Researcher: The starting design is an antibody Fv against an HMA domain-containing protein from Pseudomonadota.

Target: MQLFTVQGMTCGHCVRAVTQAIKHEDPAAEVQVELASKEVKVESTLSAEHIIRLMGEEGYQAQLA

Starting design: VH: QVQLVQSGAEVKKPGSSVKVSCKASGGTLSGYRRSWVRQAPGQGLEWMGWIHLLIGYPNYAQKFQGRVIITADESSNTAYMELNSLKSEDTAVYYCAKLNAIFIGGNPSNFVLVLDIWGQGTMVTVSS VL: DIVLTQTPLSLPVSLGDQASISCRSSQSLVDSNGNNILHWYLQKPGQSPKLLIYKASNRASGVPDRFSGSGSGTDFTLKISRVEAEDLGVYFCSQIDQDFRATFGAGTKLELK

Structure prediction before any mutation:
């Protein structure tokens, strides 16, 4: 389980965009997004750096918490 | 390598609608957002909206809210822009462009957003 | 809403001249990482716009080094050290916000005297 703080997530479609970007690379990934705290929890075989890059490609600045 | 190819020029009467397509070729799924920008003759660039191809959810400029419908067919890498209730003022070249992140210094948390690939444009002429 | 104001709107030149184009933003364009998120596009006659400079001063791939960008915060400049015929067209400054909405300056037409 990896936890990220993410800037720019303000709405439900942001949740879907981030979730789909991660699941496109790892279909078995589990992604939980908490909009109020701007946190994303990911269970995946992808590295933290790779997950941050996927979110950045979607326009969301992420950092490992 | 990624190219955006738009549908051909159209001549329309006032009050009608136009639907312009924008298909990506040679691309990957990394180009999820497609923006629409128009340019009236002799004028500057005017942003109309974007769509996320995978989720199919658009965002519109306030000026076009209620008249523009932006849709996507993710399986064909194609975005569509439909503009309704056309007026002569809607005569313009309509462009689509791909939103892209440019990463700074190899740091995936540090990037800027640009429109890096543009379609060839679609001339829409509205005349009575 | 961010407003980008370009000056001049028309810039007549002779080939070989130095050219300078200004873009002013109604709000600071510095992001949380210190980037100046102001970009320049060139639209040559009959063509679609093409990215020229990103992040105020970085040339896009294939852009000759006679193009340079500078500035920070709200005040930005694009310079061409020696204008060539292929540089003629309209130059736009632009930014994209956190909701992915684009804003463009009105454009500066670089044209022969």

How does it sit?

Modeller: All structures and outcomes here are computed predictions, not measurements. With each chain numbered sequentially, heavy-chain Arg33 and His52 hold target Glu58, while heavy-chain Leu54, Ile55 and Tyr57 rest along a neighbouring helix. Heavy-chain Phe103 and Phe111 and light-chain Phe100 cover the surface around target Gly56 and Gly59.

Researcher: What does proline in place of heavy-chain Tyr32 do?

Modeller: This variant is expected to be a much stronger binder and becomes the template for later mutations. The CDR-H1 tyrosine has no stable target contact, whereas proline rests against target Glu58. Its ring may also stiffen the loop.

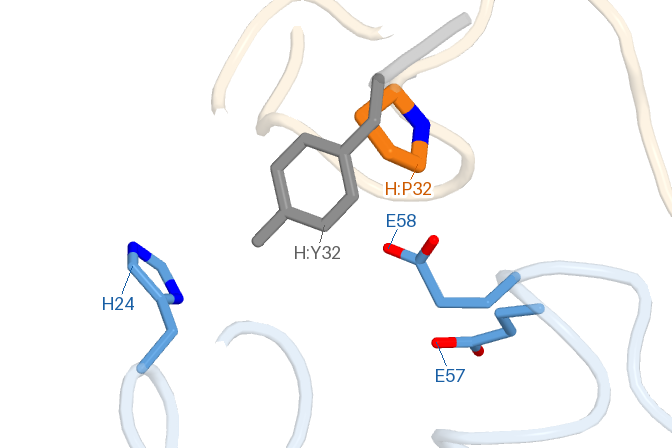
Proline (orange) in place of heavy-chain Tyr32 (gray), with target His24, Glu57 and Glu58 (blue). In every panel, a dashed line is a polar contact in that particular model; some don't hold up in repeat predictions, and the text doesn't count them.

Researcher: And lysine in place of heavy-chain His52?

Modeller: That is predicted to be strongly deleterious. The CDR-H2 histidine hydrogen-bonds to target Glu58, while lysine cannot be placed reliably. A complementary charge alone appears insufficient.

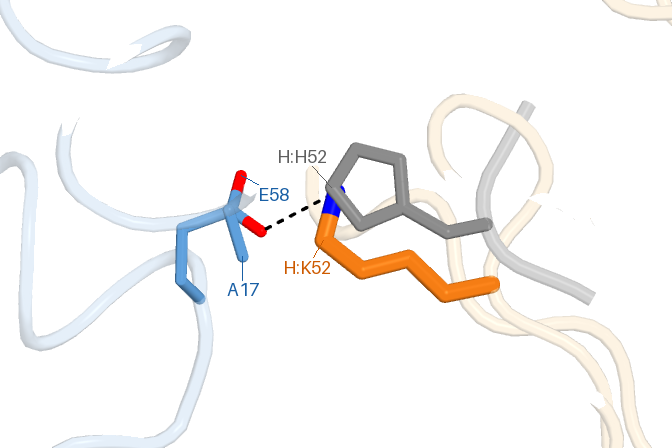
Lysine in place of heavy-chain His52, with target Ala17 and Glu58.

Researcher: What about arginine in place of heavy-chain Ser30, with glycine in place of heavy-chain Asp116?

Modeller: Together they are expected to help, and both join the template. Serine only grazes target Glu57, whereas arginine lies against it, bringing positive charge to an acidic patch. Neither residue at 116 has a lasting target contact, but the mutations' contributions cannot be separated.

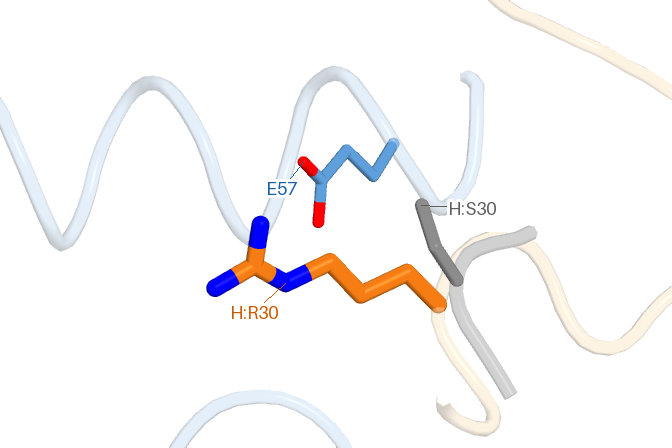
Arginine in place of heavy-chain Ser30, with target Glu57.

Researcher: Leucine in place of light-chain Phe100?

Modeller: This is expected to be a much weaker binder. The CDR-L3 phenylalanine covers target Gly59 and Tyr60; leucine merely brushes target Glu58. A flat ring probably fits the exposed loop backbone better than a branched side chain.

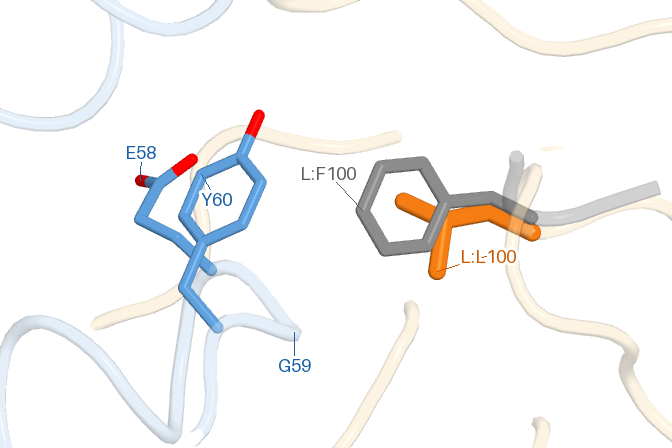
Leucine in place of light-chain Phe100, with target Glu58, Gly59 and Tyr60.

Researcher: How does proline in place of heavy-chain Ser109 fare?

Modeller: It is expected to hurt badly. The CDR-H3 serine hydrogen-bonds to the backbone of target Ala62; proline, lacking a hydroxyl, bonds through its own backbone to target Gln61. Heavy-chain Pro108 also leaves target Glu49, Ile52 and Arg53 for Gln63, suggesting a displaced loop.

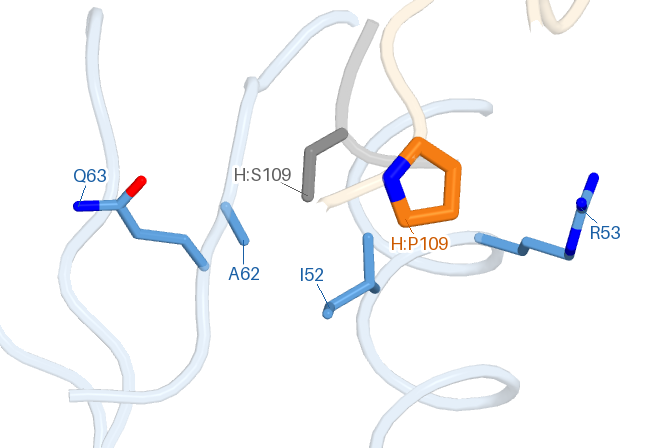
Proline in place of heavy-chain Ser109, with target Ile52, Arg53, Ala62 and Gln63.

Researcher: Serine in place of heavy-chain Gly106?

Modeller: That is predicted to be neutral, so the template stays. Glycine skims target Glu49, and serine skims target Arg53 too. Heavy-chain Ser109 gains a backbone hydrogen bond to target Gln61, without evident benefit.

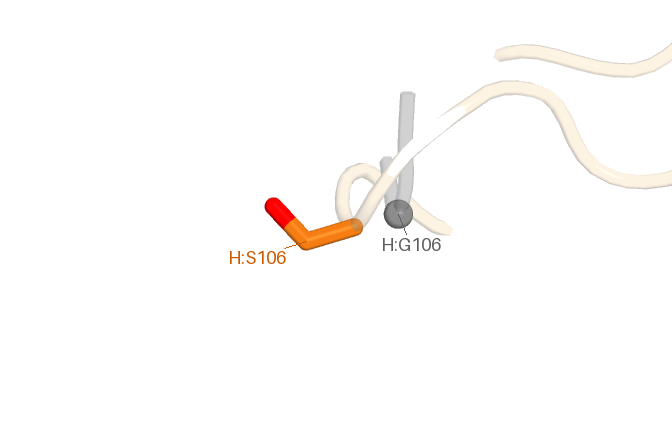
Serine in place of heavy-chain Gly106.

Researcher: And glycine in place of heavy-chain Ser109?

Modeller: The variant is expected to be a weaker binder. Glycine gives up the bond to target Ala62 for faint contacts, and light-chain Asn33 loses its hydrogen bond to target Gln61. The serine hydroxyl may help position CDR-H3.

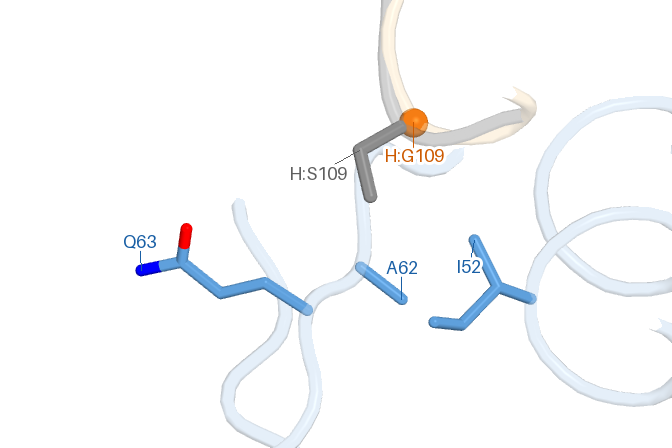
Glycine in place of heavy-chain Ser109, with target Ile52, Ala62 and Gln63.

Researcher: What of leucine in place of heavy-chain Gly106, plus valine in place of heavy-chain Leu113?

Modeller: The pair is predicted to be strongly deleterious. Position 106 still only grazes target Glu49, while the shorter valine scarcely reaches target Gly59, where Leu113 sits snugly. Lost packing, lost glycine flexibility or both could be responsible.

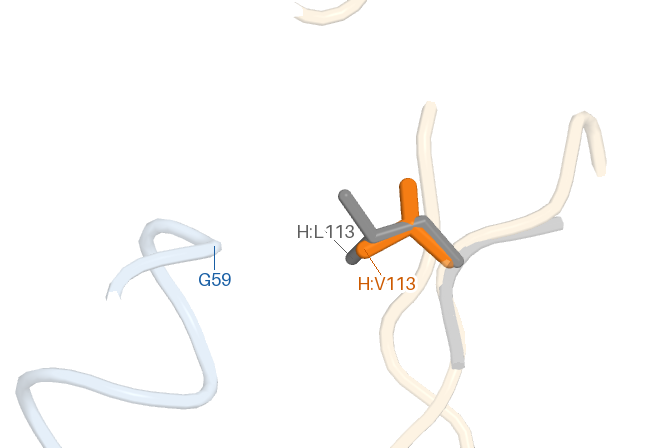
Valine in place of heavy-chain Leu113, with target Gly59.

Researcher: Asparagine in place of light-chain Ser32?

Modeller: It is predicted to be neutral and is not kept. This CDR-L1 position trades a hydrogen bond to target Gln61 for one to target Gln7, apparently an even exchange.

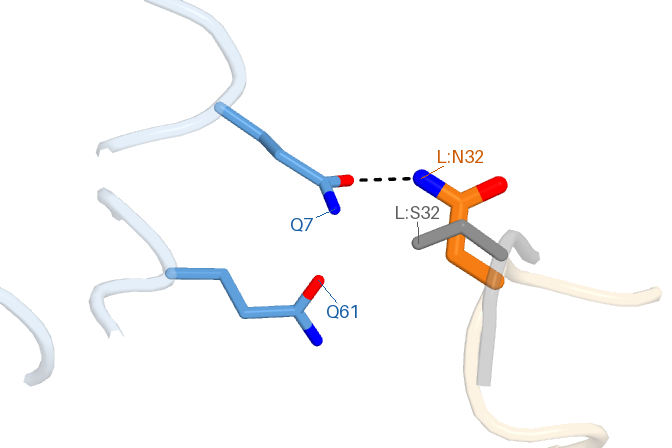
Asparagine in place of light-chain Ser32, with target Gln7 and Gln61.

Researcher: What happens with histidine in place of heavy-chain Arg33?

Modeller: That is expected to hurt. Arginine forms a salt bridge with target Glu58 and hydrogen-bonds to its backbone and to target Tyr60. Histidine, shorter and mostly uncharged, just leans on the glutamate. Target Gln61 also loses its bond to light-chain Ser32, though it gains one to the backbone of heavy-chain Ser109.

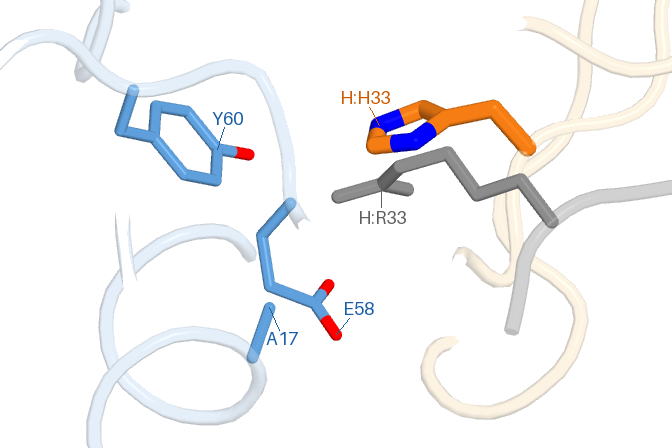
Histidine in place of heavy-chain Arg33, with target Ala17, Glu58 and Tyr60.

Researcher: Arginine in place of light-chain Asn33?

Modeller: This is predicted to be neutral, leaving the template unchanged. A hydrogen bond to target Gln61 becomes a glancing contact, so that bond seems dispensable.

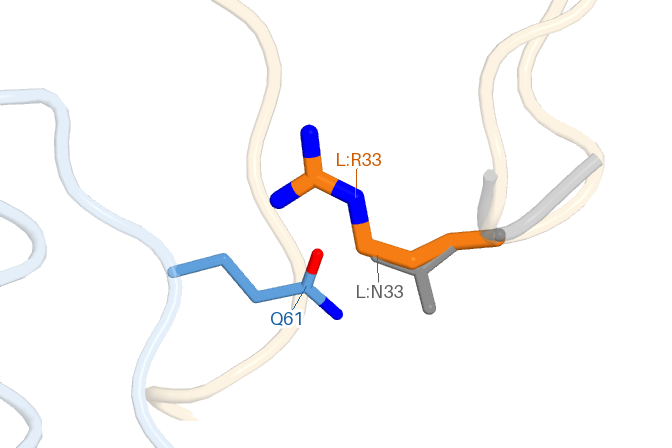
Arginine in place of light-chain Asn33, with target Gln61.

Researcher: And histidine in place of heavy-chain Gly31?

Modeller: It is expected neither to help nor to hurt, so glycine stays. Glycine hardly meets target Glu57, while histidine presses against it and hydrogen-bonds to its backbone. Losing glycine's conformational freedom might offset that gain.

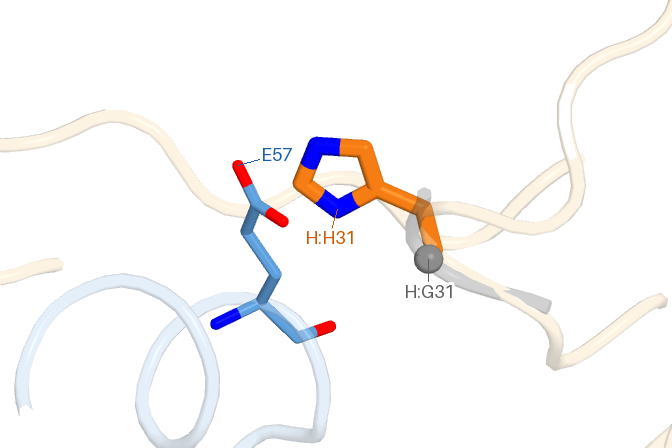
Histidine in place of heavy-chain Gly31, with target Glu57.

Researcher: How about isoleucine in place of heavy-chain Arg34?

Modeller: This variant is expected to be a stronger binder and becomes the template. Neither residue engages the target consistently, and heavy-chain Pro32 loosens against target Glu58, so the contacts do not explain the gain.

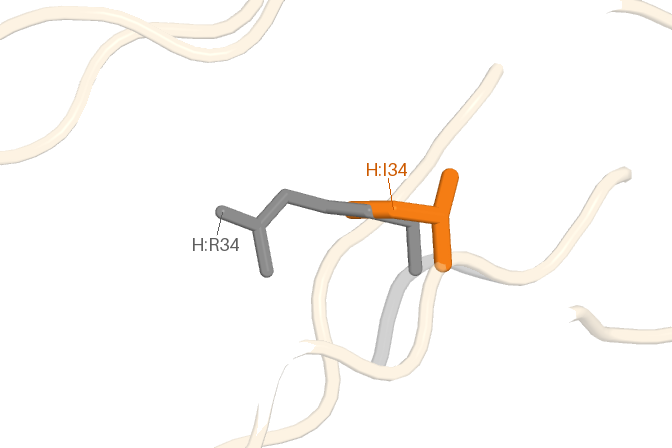
Isoleucine in place of heavy-chain Arg34.

Researcher: Phenylalanine in place of heavy-chain Pro32, with histidine in place of heavy-chain Ser109?

Modeller: Together they are expected to hurt greatly. Phenylalanine, like proline in this template, only brushes target Glu58. Histidine keeps the bond to target Ala62 and adds packing against target Ile52 and Gln63. However, heavy-chain Arg30 and Leu54 and light-chain Ser32 lose their respective holds on target Glu57, Gln20 and Gln61. Either larger residue might shift the fit.

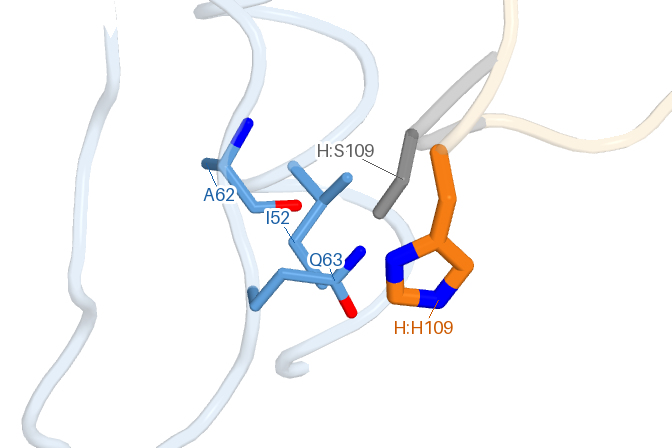
Histidine in place of heavy-chain Ser109, with target Ile52, Ala62 and Gln63.

Researcher: Glutamine in place of heavy-chain Leu54?

Modeller: That is predicted to be neutral and is not adopted. Leucine lies against target Gln20, while glutamine lightly touches target Gln20 and His24. Close hydrophobic packing seems optional here.

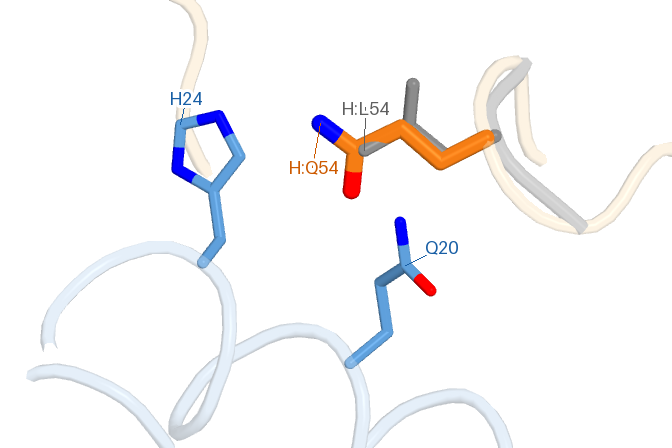
Glutamine in place of heavy-chain Leu54, with target Gln20 and His24.

Researcher: What about methionine in place of heavy-chain Phe103?

Modeller: The mutation is predicted to be deleterious. Phenylalanine spans Arg53, Gly56 and Glu57 on the target helix; flexible methionine retains only Gly56. Contacts from heavy-chain Pro108 and Leu113 and light-chain Ser32 to target Glu49, Gly59 and Gln61, respectively, also lapse, suggesting that the ring steadies the wider interface.

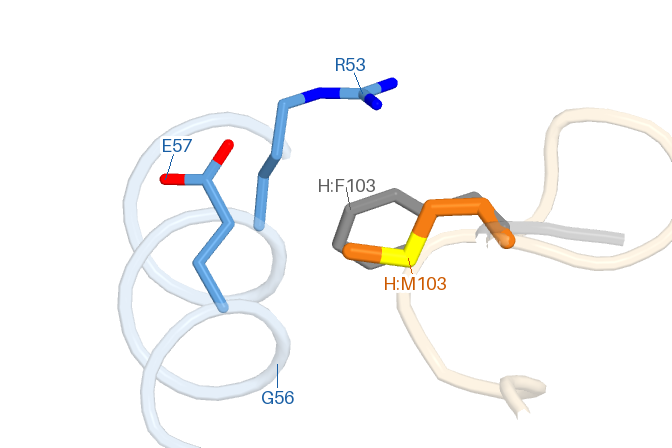
Methionine in place of heavy-chain Phe103, with target Arg53, Gly56 and Glu57.

Researcher: And asparagine in place of heavy-chain Gly31?

Modeller: This is expected to be a weaker binder. Asparagine settles against target Glu57 and Glu58, which glycine only grazes, and hydrogen-bonds to the former's backbone. These contacts do not explain the decline; as with histidine, extra contact here brings no benefit.

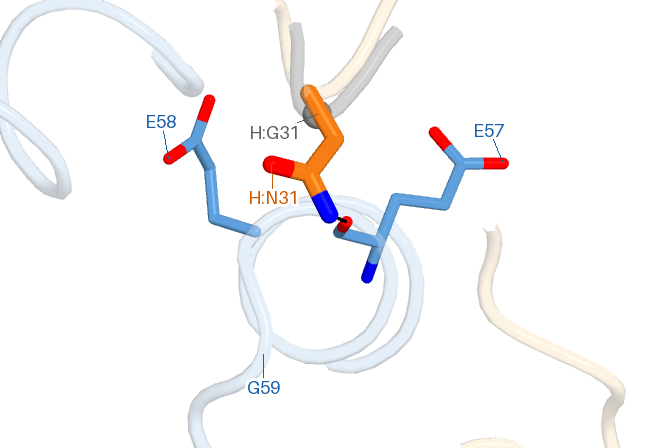
Asparagine in place of heavy-chain Gly31, with target Glu57, Glu58 and Gly59.

Researcher: Which design is best overall?

Modeller: The template carrying heavy-chain Arg30, Pro32, Ile34 and Gly116, which is expected to be a much stronger binder than the starting design.

Final design: VH: QVQLVQSGAEVKKPGSSVKVSCKASGGTLRGPRISWVRQAPGQGLEWMGWIHLLIGYPNYAQKFQGRVIITADESSNTAYMELNSLKSEDTAVYYCAKLNAIFIGGNPSNFVLVLGIWGQGTMVTVSS VL: DIVLTQTPLSLPVSLGDQASISCRSSQSLVDSNGNNILHWYLQKPGQSPKLLIYKASNRASGVPDRFSGSGSGTDFTLKISRVEAEDLGVYFCSQIDQDFRATFGAGTKLELK

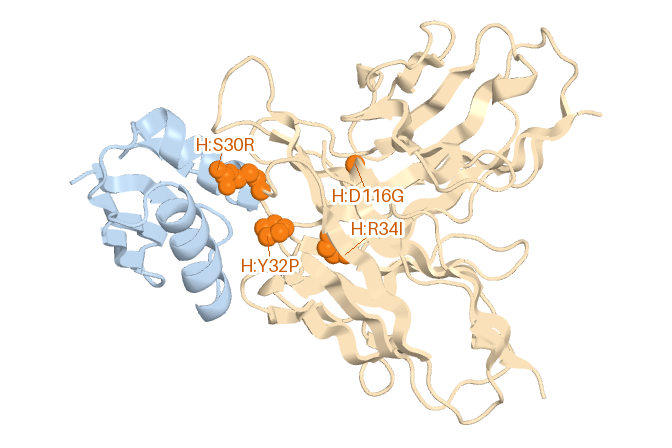
The final complex, with the target pale blue, the binder pale orange and side chains that differ from the start as orange spheres.

Researcher: What does this target want from a binder?

Modeller: The predictions favor heavy-chain Arg33 and His52 as polar partners for target Glu58, and the small hydroxyl side chain of heavy-chain Ser109 against the backbone of target Ala62. They favor aromatic rings at heavy-chain 103 and light-chain 100, over target Gly56 and Gly59. In the heavy chain, they also prefer proline at 32, isoleucine at 34, and Arg30 paired with Gly116.

Heavy-chain 54 and light-chain 32 and 33 tolerate the polar replacements tried. The predictions argue against exchanging those rings for aliphatic side chains, replacing the partners of target Glu58, putting proline or glycine at heavy-chain 109, or enlarging heavy-chain Gly31 merely to add contacts.